# Editing a nanobody against a Mucilaginibacter HD domain protein

The target is an HD domain-containing protein from Mucilaginibacter. The binding site combines helical surfaces with neighbouring loops. All structures and outcomes here are computed predictions, and none comes from an assay.

Target sequence: MSKAALLRDAETYVTQLLSSQLSADMHFHNMVHTRRVVAATKDIVAHSPISKSDARIVEIAAWFHDTGYCYAYAGHEDSSIAIAATFLTQQGMDEGFINKVTGCIRATQMPQNPQNLLEQILCDADLYHLSVPEYTERSALLRREWAIRLKKAYTDREWTQSNISLLTHHTYFTNYGKTVLQKRKLDNIDALLANFPK

Starting nanobody: QVQLQESGGGSVQAGGSLTLSCAASGYTFSRYAMGWFRQAPGKENEGVAAISNQFGDTTYADSVKGRFTISRDNAKDTVYLRMNSLKPEDTAIYYCASDRYMPSLNPNYDYWGQGTQVTVSS

Predicted starting complex, target first:
Amino acid sequence: MSKAALLRDAETYVTQLLSSQLSADMHFHNMVHTRRVVAATKDIVAHSPISKSDARIVEIAAWFHDTGYCYAYAGHEDSSIAIAATFLTQQGMDEGFINKVTGCIRATQMPQNPQNLLEQILCDADLYHLSVPEYTERSALLRREWAIRLKKAYTDREWTQSNISLLTHHTYFTNYGKTVLQKRKLDNIDALLANFPK
Amino acid sequence: QVQLQESGGGSVQAGGSLTLSCAASGYTFSRYAMGWFRQAPGKENEGVAAISNQFGDTTYADSVKGRFTISRDNAKDTVYLRMNSLKPEDTAIYYCASDRYMPSLNPNYDYWGQGTQVTVSS
């Protein structure tokens, strides 16, 4: 299997899976989010000292990392791991390759606990949106998703306080995350503090 | 299997103090927000205090602000509610609750304890 063919097959598979199986209520964790995490992964990889082979592993992990939401909201990472492992086995990938991919997906479970650079890259990519100027819009999509899927309603004060806490206590793992994304995240912290509900 | 066990309830005169404890087991305690809720006879379940996962941010119902303090000890997998200046209207069954997501005074938590009675006499 060529490296380009595996990534293209993964993109095709995940796109078809999410379009056919993912609930319309998934306002945040949807195909748009998956594509954003793949793009974020590529951005971080471009600034990280990893091989082309390792870059492929983390990009595959990015495609599959949220596929479990098709079947379970809570604990979706386990389902995502199973889906990724099944796909990669069918593509003839060896156990070592599959374990690296599923390890990356597992590391994204909150609180994040990556054990190596590949896992750090996906963890930073999964929370890349904390550093983007559109953060407030992304947060609003997640709030809407939780209200529908989990029946969890929060006041504006509760929501904002918890998001300030998350952004303040979160630290990116990769060098690019620490030096570039962290600074951008500070702008979002400042905005949340300036607009804190009374 | 997640288990939450409250303790420390009892009877006290108005103006007195009690500290409730809730021992958690069967999950990674530090990943979860914790809340204290209460239900007085004939009333709906109401949020009293909540504390975030490992970060320790707190929120309180207006009726208990300044009198009650929620805290947690992640090394002991235990959450506490220190109740000072108790009033007869604080009489209720108090429940510990645990949730994977954000702290809230809404009773939409995933796991609940059995409850402990607090009675405040005038």

Numbering runs sequentially along each chain, not by an antibody scheme. Every edit is in the nanobody, and each mutant is compared with the baseline, the best design so far.

## p.Phe55His

CDR2's Phe55 rests against the target's His169. What happens with histidine?

The predicted effect is neutral, so the baseline stays. His55 keeps that contact, suggesting either ring serves, though the binder's Met102 loses its backbone hydrogen bond to the target's Tyr154.

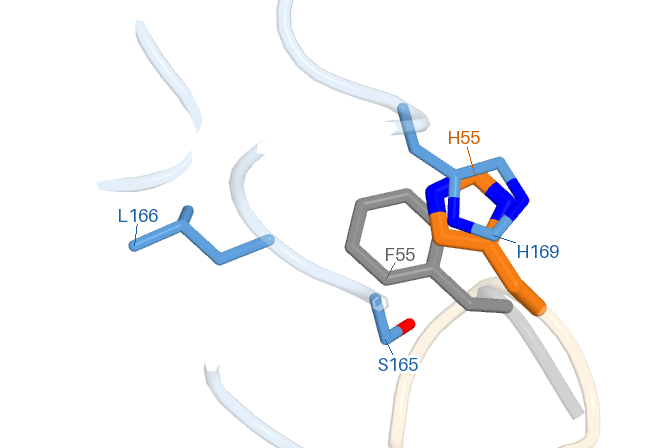
p.Phe55His near target Ser165, Leu166 and His169, with the old side chain gray, the new one orange and the target blue. These views use one predicted model apiece and draw its polar contacts as dashes; the description keeps to bonds found in a majority of the models.

## p.Pro103Arg and p.Asn108Ser

In CDR3, Pro103 grazes the target's Tyr154, Glu158 and Ser162, while Asn108 hydrogen-bonds to target Lys151 and Lys152. How do arginine and serine fare?

The predicted effect is strongly negative. No reliable pose emerges, and neither edit can be singled out.

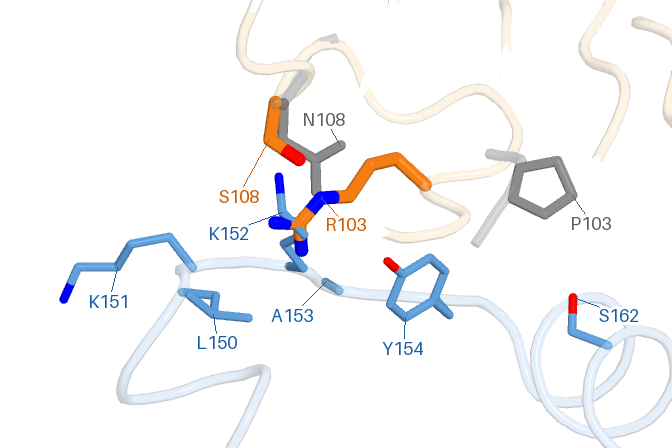
p.Pro103Arg and p.Asn108Ser overlaid on the baseline pose, near target Lys151, Lys152 and Ser162.

## p.Met102Phe and p.Asn108Ile

CDR3's Met102 lies against the target's Trp146, Tyr154, Trp159 and Ser162, and Asn108 bonds to its Lys151 and Lys152. What do phenylalanine and isoleucine bring?

A large positive effect is predicted, making this the baseline. Phe102 keeps methionine's contacts and adds target Asn163. Ile108 gives up the Lys151 bond, retains the backbone bond to Lys152, and packs against Lys152 and Tyr154. Better nonpolar packing around this aromatic patch probably helps, though the edits' shares are unknown.

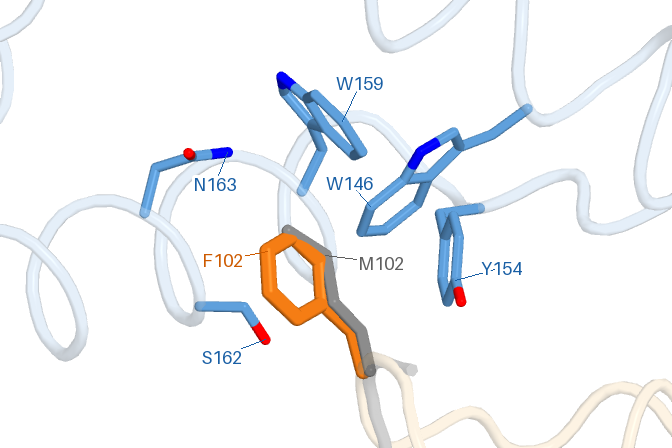
p.Met102Phe among target Trp146, Tyr154, Trp159, Ser162 and Asn163.

## p.Asp99Glu and p.Phe102Tyr

CDR3's Asp99 forms a salt bridge with target Lys152, and Phe102 occupies the aromatic patch. What if they become glutamate and tyrosine?

The predicted effect is negative. Existing contacts survive, and Glu99 and Tyr102 add hydrogen bonds to target Tyr154 and Asn163, respectively. Those bonds may not repay the cost of stripping water from polar groups.

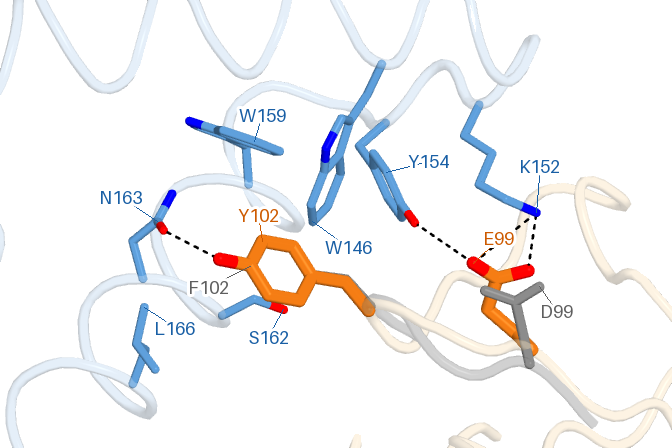
p.Phe102Tyr and p.Asp99Glu with target Trp146, Lys152, Tyr154 and Asn163.

## p.Asn106Asp

In the baseline, CDR3's Asn106 hydrogen-bonds to the backbone of target Ala153. How does aspartate compare?

Its predicted effect is strongly negative. Asp106 only brushes Ala153, and the binder's Phe102 loses target Asn163. Aspartate cannot donate a side-chain hydrogen bond, and nearby target Glu158 may repel it.

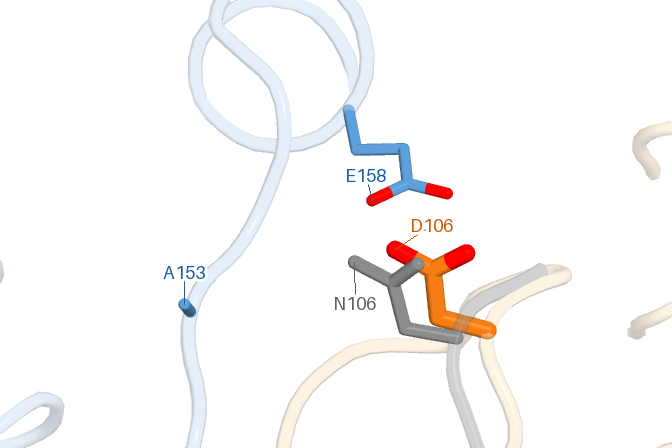
p.Asn106Asp beside target Ala153 and Glu158.

## p.Ile108Arg

Ile108 leans on the target's Lys152 and Tyr154. What does arginine do here?

The prediction is a negative effect. Arg108 keeps the backbone bond to Lys152 but packs against target Lys151 instead. Leaving Tyr154 and placing positive charge beside two lysines are both plausible costs.

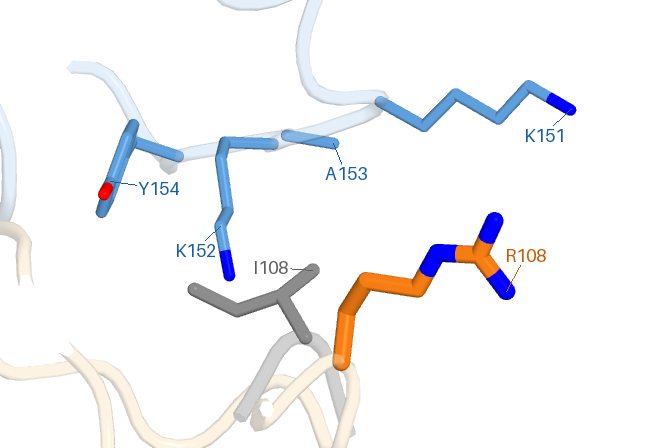
p.Ile108Arg near target Lys151, Lys152 and Tyr154.

## p.Arg31Met, p.Phe55Ser and p.Pro103Lys

CDR1's Arg31 touches target Pro111, Phe55 meets target His169, and Pro103 skirts target Ser162. How do methionine, serine and lysine fare together?

They have a large negative predicted effect. The complex cannot be modelled confidently, so contacts offer no explanation.

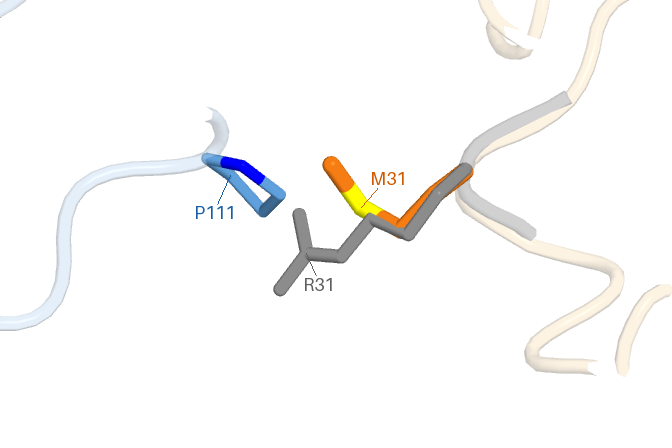
p.Arg31Met overlaid on the baseline pose, beside target Pro111.

## p.Phe55Gln, p.Ser104Tyr and p.Asn106Met

Phe55 contacts the target's His169. In CDR3, Ser104 touches target Tyr154 and bonds to Glu158, while Asn106 bonds to Ala153. What follows from glutamine, tyrosine and methionine?

The predicted effect is strongly negative, without a dependable pose. Replacing two small hydrogen-bonding residues with bulkier ones may disrupt CDR3's fit.

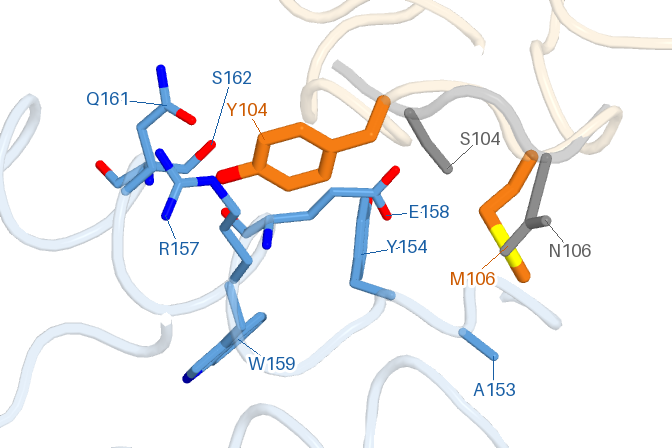
p.Asn106Met and p.Ser104Tyr overlaid on the baseline pose, near target Ala153, Tyr154 and Glu158.

## p.Ser52Asp, p.Phe102Met and p.Ile108Asn

CDR2's Ser52 has no stable contact, while Phe102 and Ile108 both pack against target Tyr154. What if aspartate arrives as the other two revert?

A large negative effect is predicted. Asp52 grazes target Ser165, Met102 lacks the Asn163 contact and Tyr154 backbone bond, and Asn108 loses isoleucine's packing. These losses probably outweigh new contacts from binder Arg31 to target Gln109 and binder Tyr101 to target Tyr73.

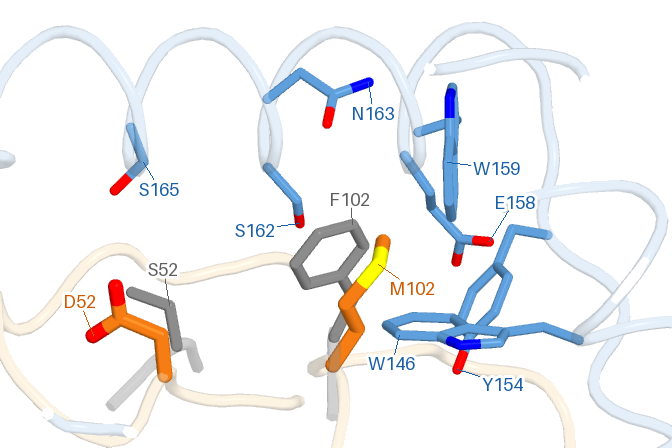
p.Phe102Met and p.Ser52Asp with target Trp146, Tyr154, Asn163 and Ser165.

## p.Pro103Lys

Pro103 only skims the target's Tyr154, Glu158 and Ser162. What does lysine do alone?

The predicted effect is strongly negative, and no convincing pose forms. A long, charged side chain seems unsuited here, which could also explain the earlier mutants carrying lysine or arginine at 103.

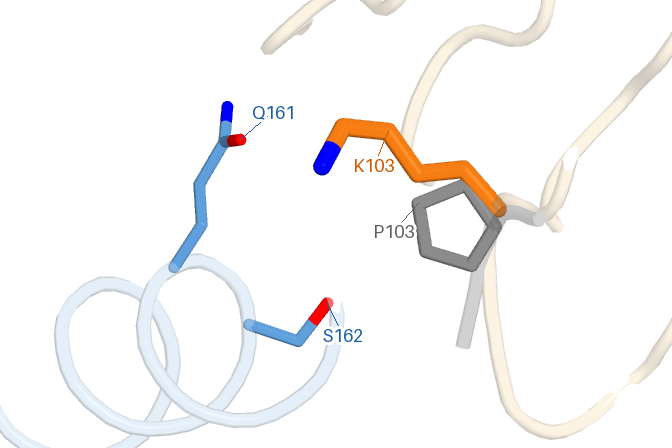
p.Pro103Lys overlaid on the baseline pose, near target Gln161 and Ser162.

## p.Pro103Ile

Pro103 sits lightly against those same target residues. What does isoleucine do?

Its predicted effect is positive, and it joins the baseline. Ile103 touches them just as lightly, so contacts do not explain the gain. A compact nonpolar residue may suit the loop's shape.

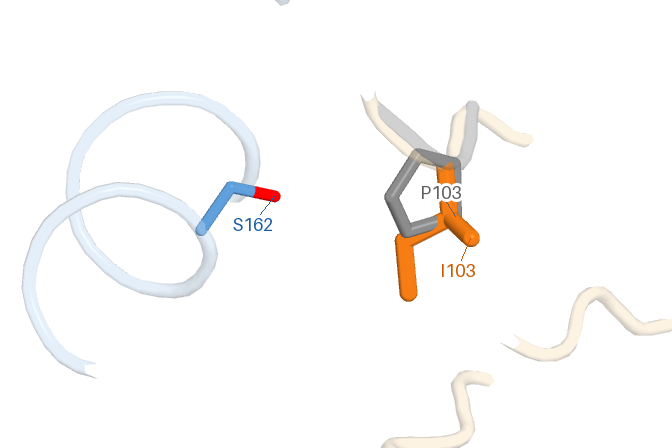
p.Pro103Ile beside target Ser162.

## p.Tyr101Met, p.Phe102Leu and p.Ser104Asp

CDR3's Tyr101 packs against the target's Trp146, Leu150 and Lys152, Phe102 fills the aromatic patch, and Ser104 bonds to target Glu158. How do methionine, leucine and aspartate compare?

The prediction shows a large negative effect and no reliable pose. Losing two rings could contribute, as could placing an acid beside Glu158.

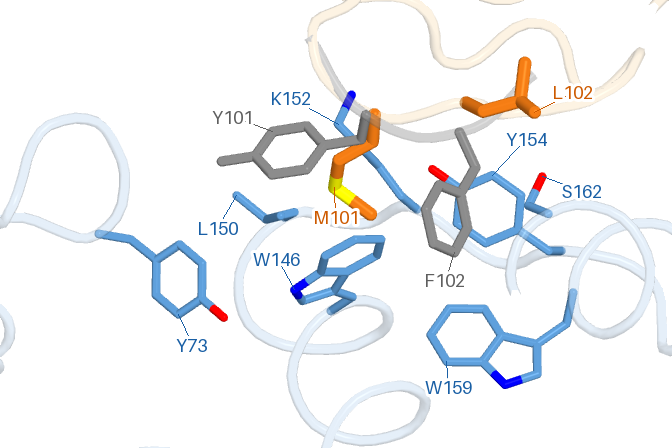
p.Tyr101Met and p.Phe102Leu overlaid on the baseline pose, near target Trp146, Leu150 and Tyr154.

## p.Phe29Leu, p.Asn53Leu and p.Arg100Glu

CDR1's Phe29 and CDR2's Asn53 make no lasting contact, while CDR3's Arg100 bonds to the backbone of target Met110. What do two leucines and a glutamate change?

The predicted effect is positive, and all three are carried forward. None contacts the target steadily, but the binder's Arg31 now packs against Met110, and its Phe55 against target Ser165 and Leu166. The loops may settle differently, though no single edit can be credited.

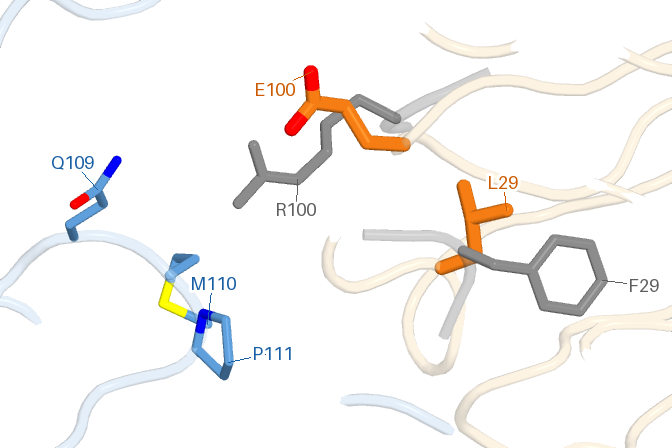
p.Arg100Glu and p.Phe29Leu with target Gln109, Met110 and Pro111.

## p.Arg31Tyr and p.Ile108Val

Arg31 now bonds to target Met110's backbone and packs against Met110 and Pro111. Ile108 still touches target Lys152 and Tyr154. What about tyrosine and valine?

Their predicted effect is strongly negative. Tyr31 keeps only Pro111, whereas Val108 retains isoleucine's partners. Losing Met110 is the visible cost, though valine's smaller size may also matter.

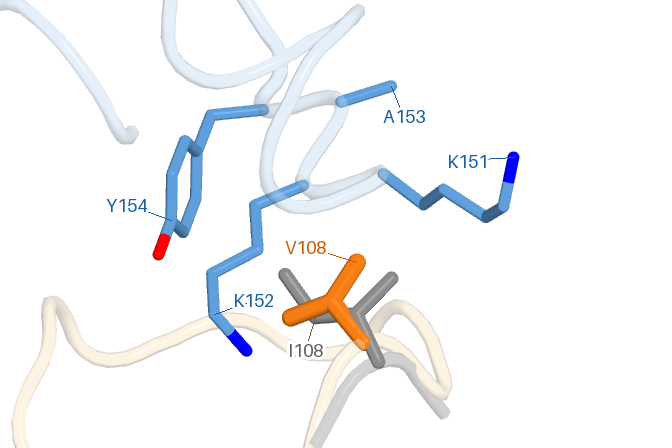
p.Ile108Val near target Lys152 and Tyr154.

## p.Tyr101Phe, p.Phe102Leu and p.Ile108Gly

Tyr101 and Phe102 share target Trp146, with Phe102 now also reaching Leu166, and Ile108 covers target Lys152 and Tyr154. How do phenylalanine, leucine and glycine fare?

A large negative effect is predicted. Phe101 keeps tyrosine's contacts, but Leu102 misses target Asn163 and Leu166, and Gly108 retains only its backbone bond. Binder Arg31 and Phe55 also lose some packing. The smaller side chains probably underfill the interface.

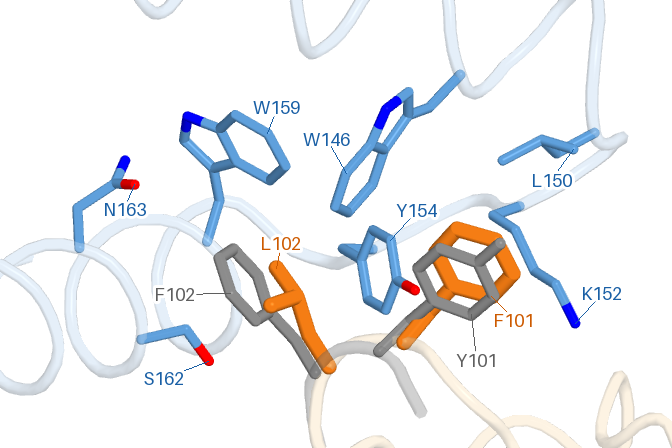
p.Phe102Leu and p.Tyr101Phe among target Trp146, Leu150, Tyr154 and Asn163.

## p.Phe55Ile, p.Ile103Val and p.Leu105Tyr

Phe55 spans the target's Ser165, Leu166 and His169, Ile103 brushes its Gln161 and Ser162, and the backbone of CDR3's Leu105 bonds to its Glu158. What do isoleucine, valine and tyrosine do?

The predicted effect is strongly negative, leaving the pose uncertain. Losing the ring at 55 may contribute, but that edit is not isolated.

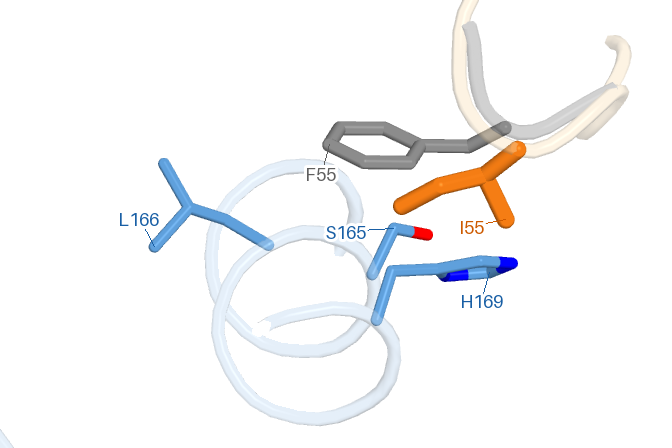
p.Phe55Ile overlaid on the baseline pose, near target Ser165, Leu166 and His169.

## p.Phe102Asp, p.Ile103Gln and p.Ile108Tyr

Phe102 and Ile108 pack against target Tyr154, which Ile103 touches lightly. What happens with aspartate, glutamine and tyrosine?

The prediction is a large negative effect, with no trustworthy pose. Burying aspartate's charge among the target's aromatic rings is one likely cause.

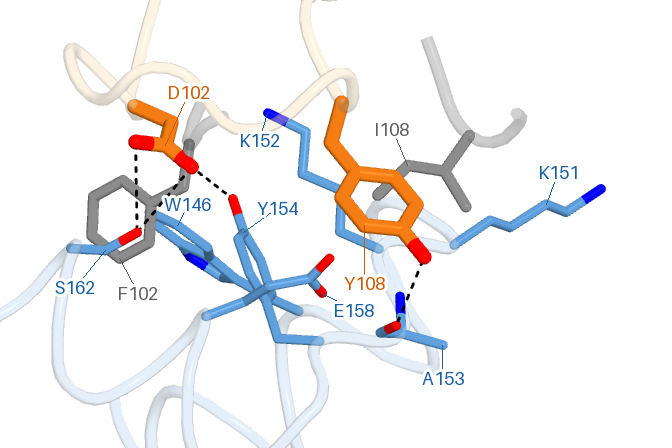
p.Phe102Asp and p.Ile108Tyr with target Trp146, Lys152 and Tyr154.

## What this target wants

The best design carries p.Phe29Leu, p.Asn53Leu, p.Arg100Glu, p.Met102Phe, p.Pro103Ile and p.Asn108Ile. Its predicted effect relative to the start is strongly positive, and its interface is modelled confidently.

Final nanobody: QVQLQESGGGSVQAGGSLTLSCAASGYTLSRYAMGWFRQAPGKENEGVAAISLQFGDTTYADSVKGRFTISRDNAKDTVYLRMNSLKPEDTAIYYCASDEYFISLNPIYDYWGQGTQVTVSS

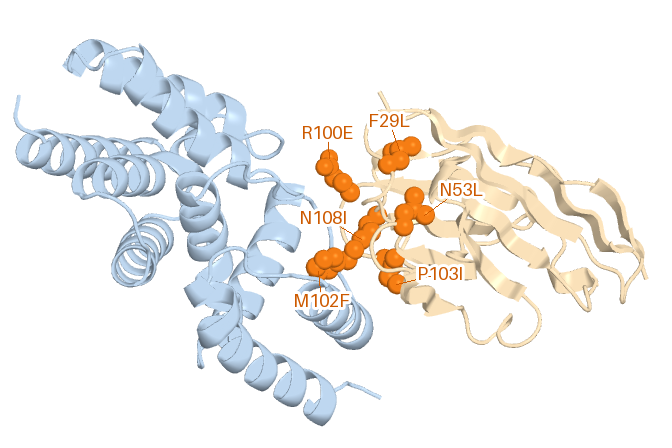
The final complex, with the target pale blue, the binder pale orange and changed side chains as orange spheres.

The predictions favor a nonpolar CDR3 core: aromatic rings at binder positions 101 and 102 against the target's Trp146 patch, isoleucine at 108 over its Lys152 and Tyr154, and isoleucine at 103. Around this core, the preferred designs keep small polar residues, Ser104 facing target Glu158 and Asn106 by target Ala153. Binder Asp99 and Asp110 form salt bridges with target Lys152.

At the edges, the models favor binder Arg31 against target Met110 and Pro111, and a ring at 55 against target His169. Binder Asp57 and Thr58, never edited, hydrogen-bond to target Ser165 and Gln161.

The predictions argue against lysine at 103, arginine at 108 and aspartate at 106. Less certainly, because those edits come in combinations, they also disfavor shrinking 102 or 108 and making 102 polar.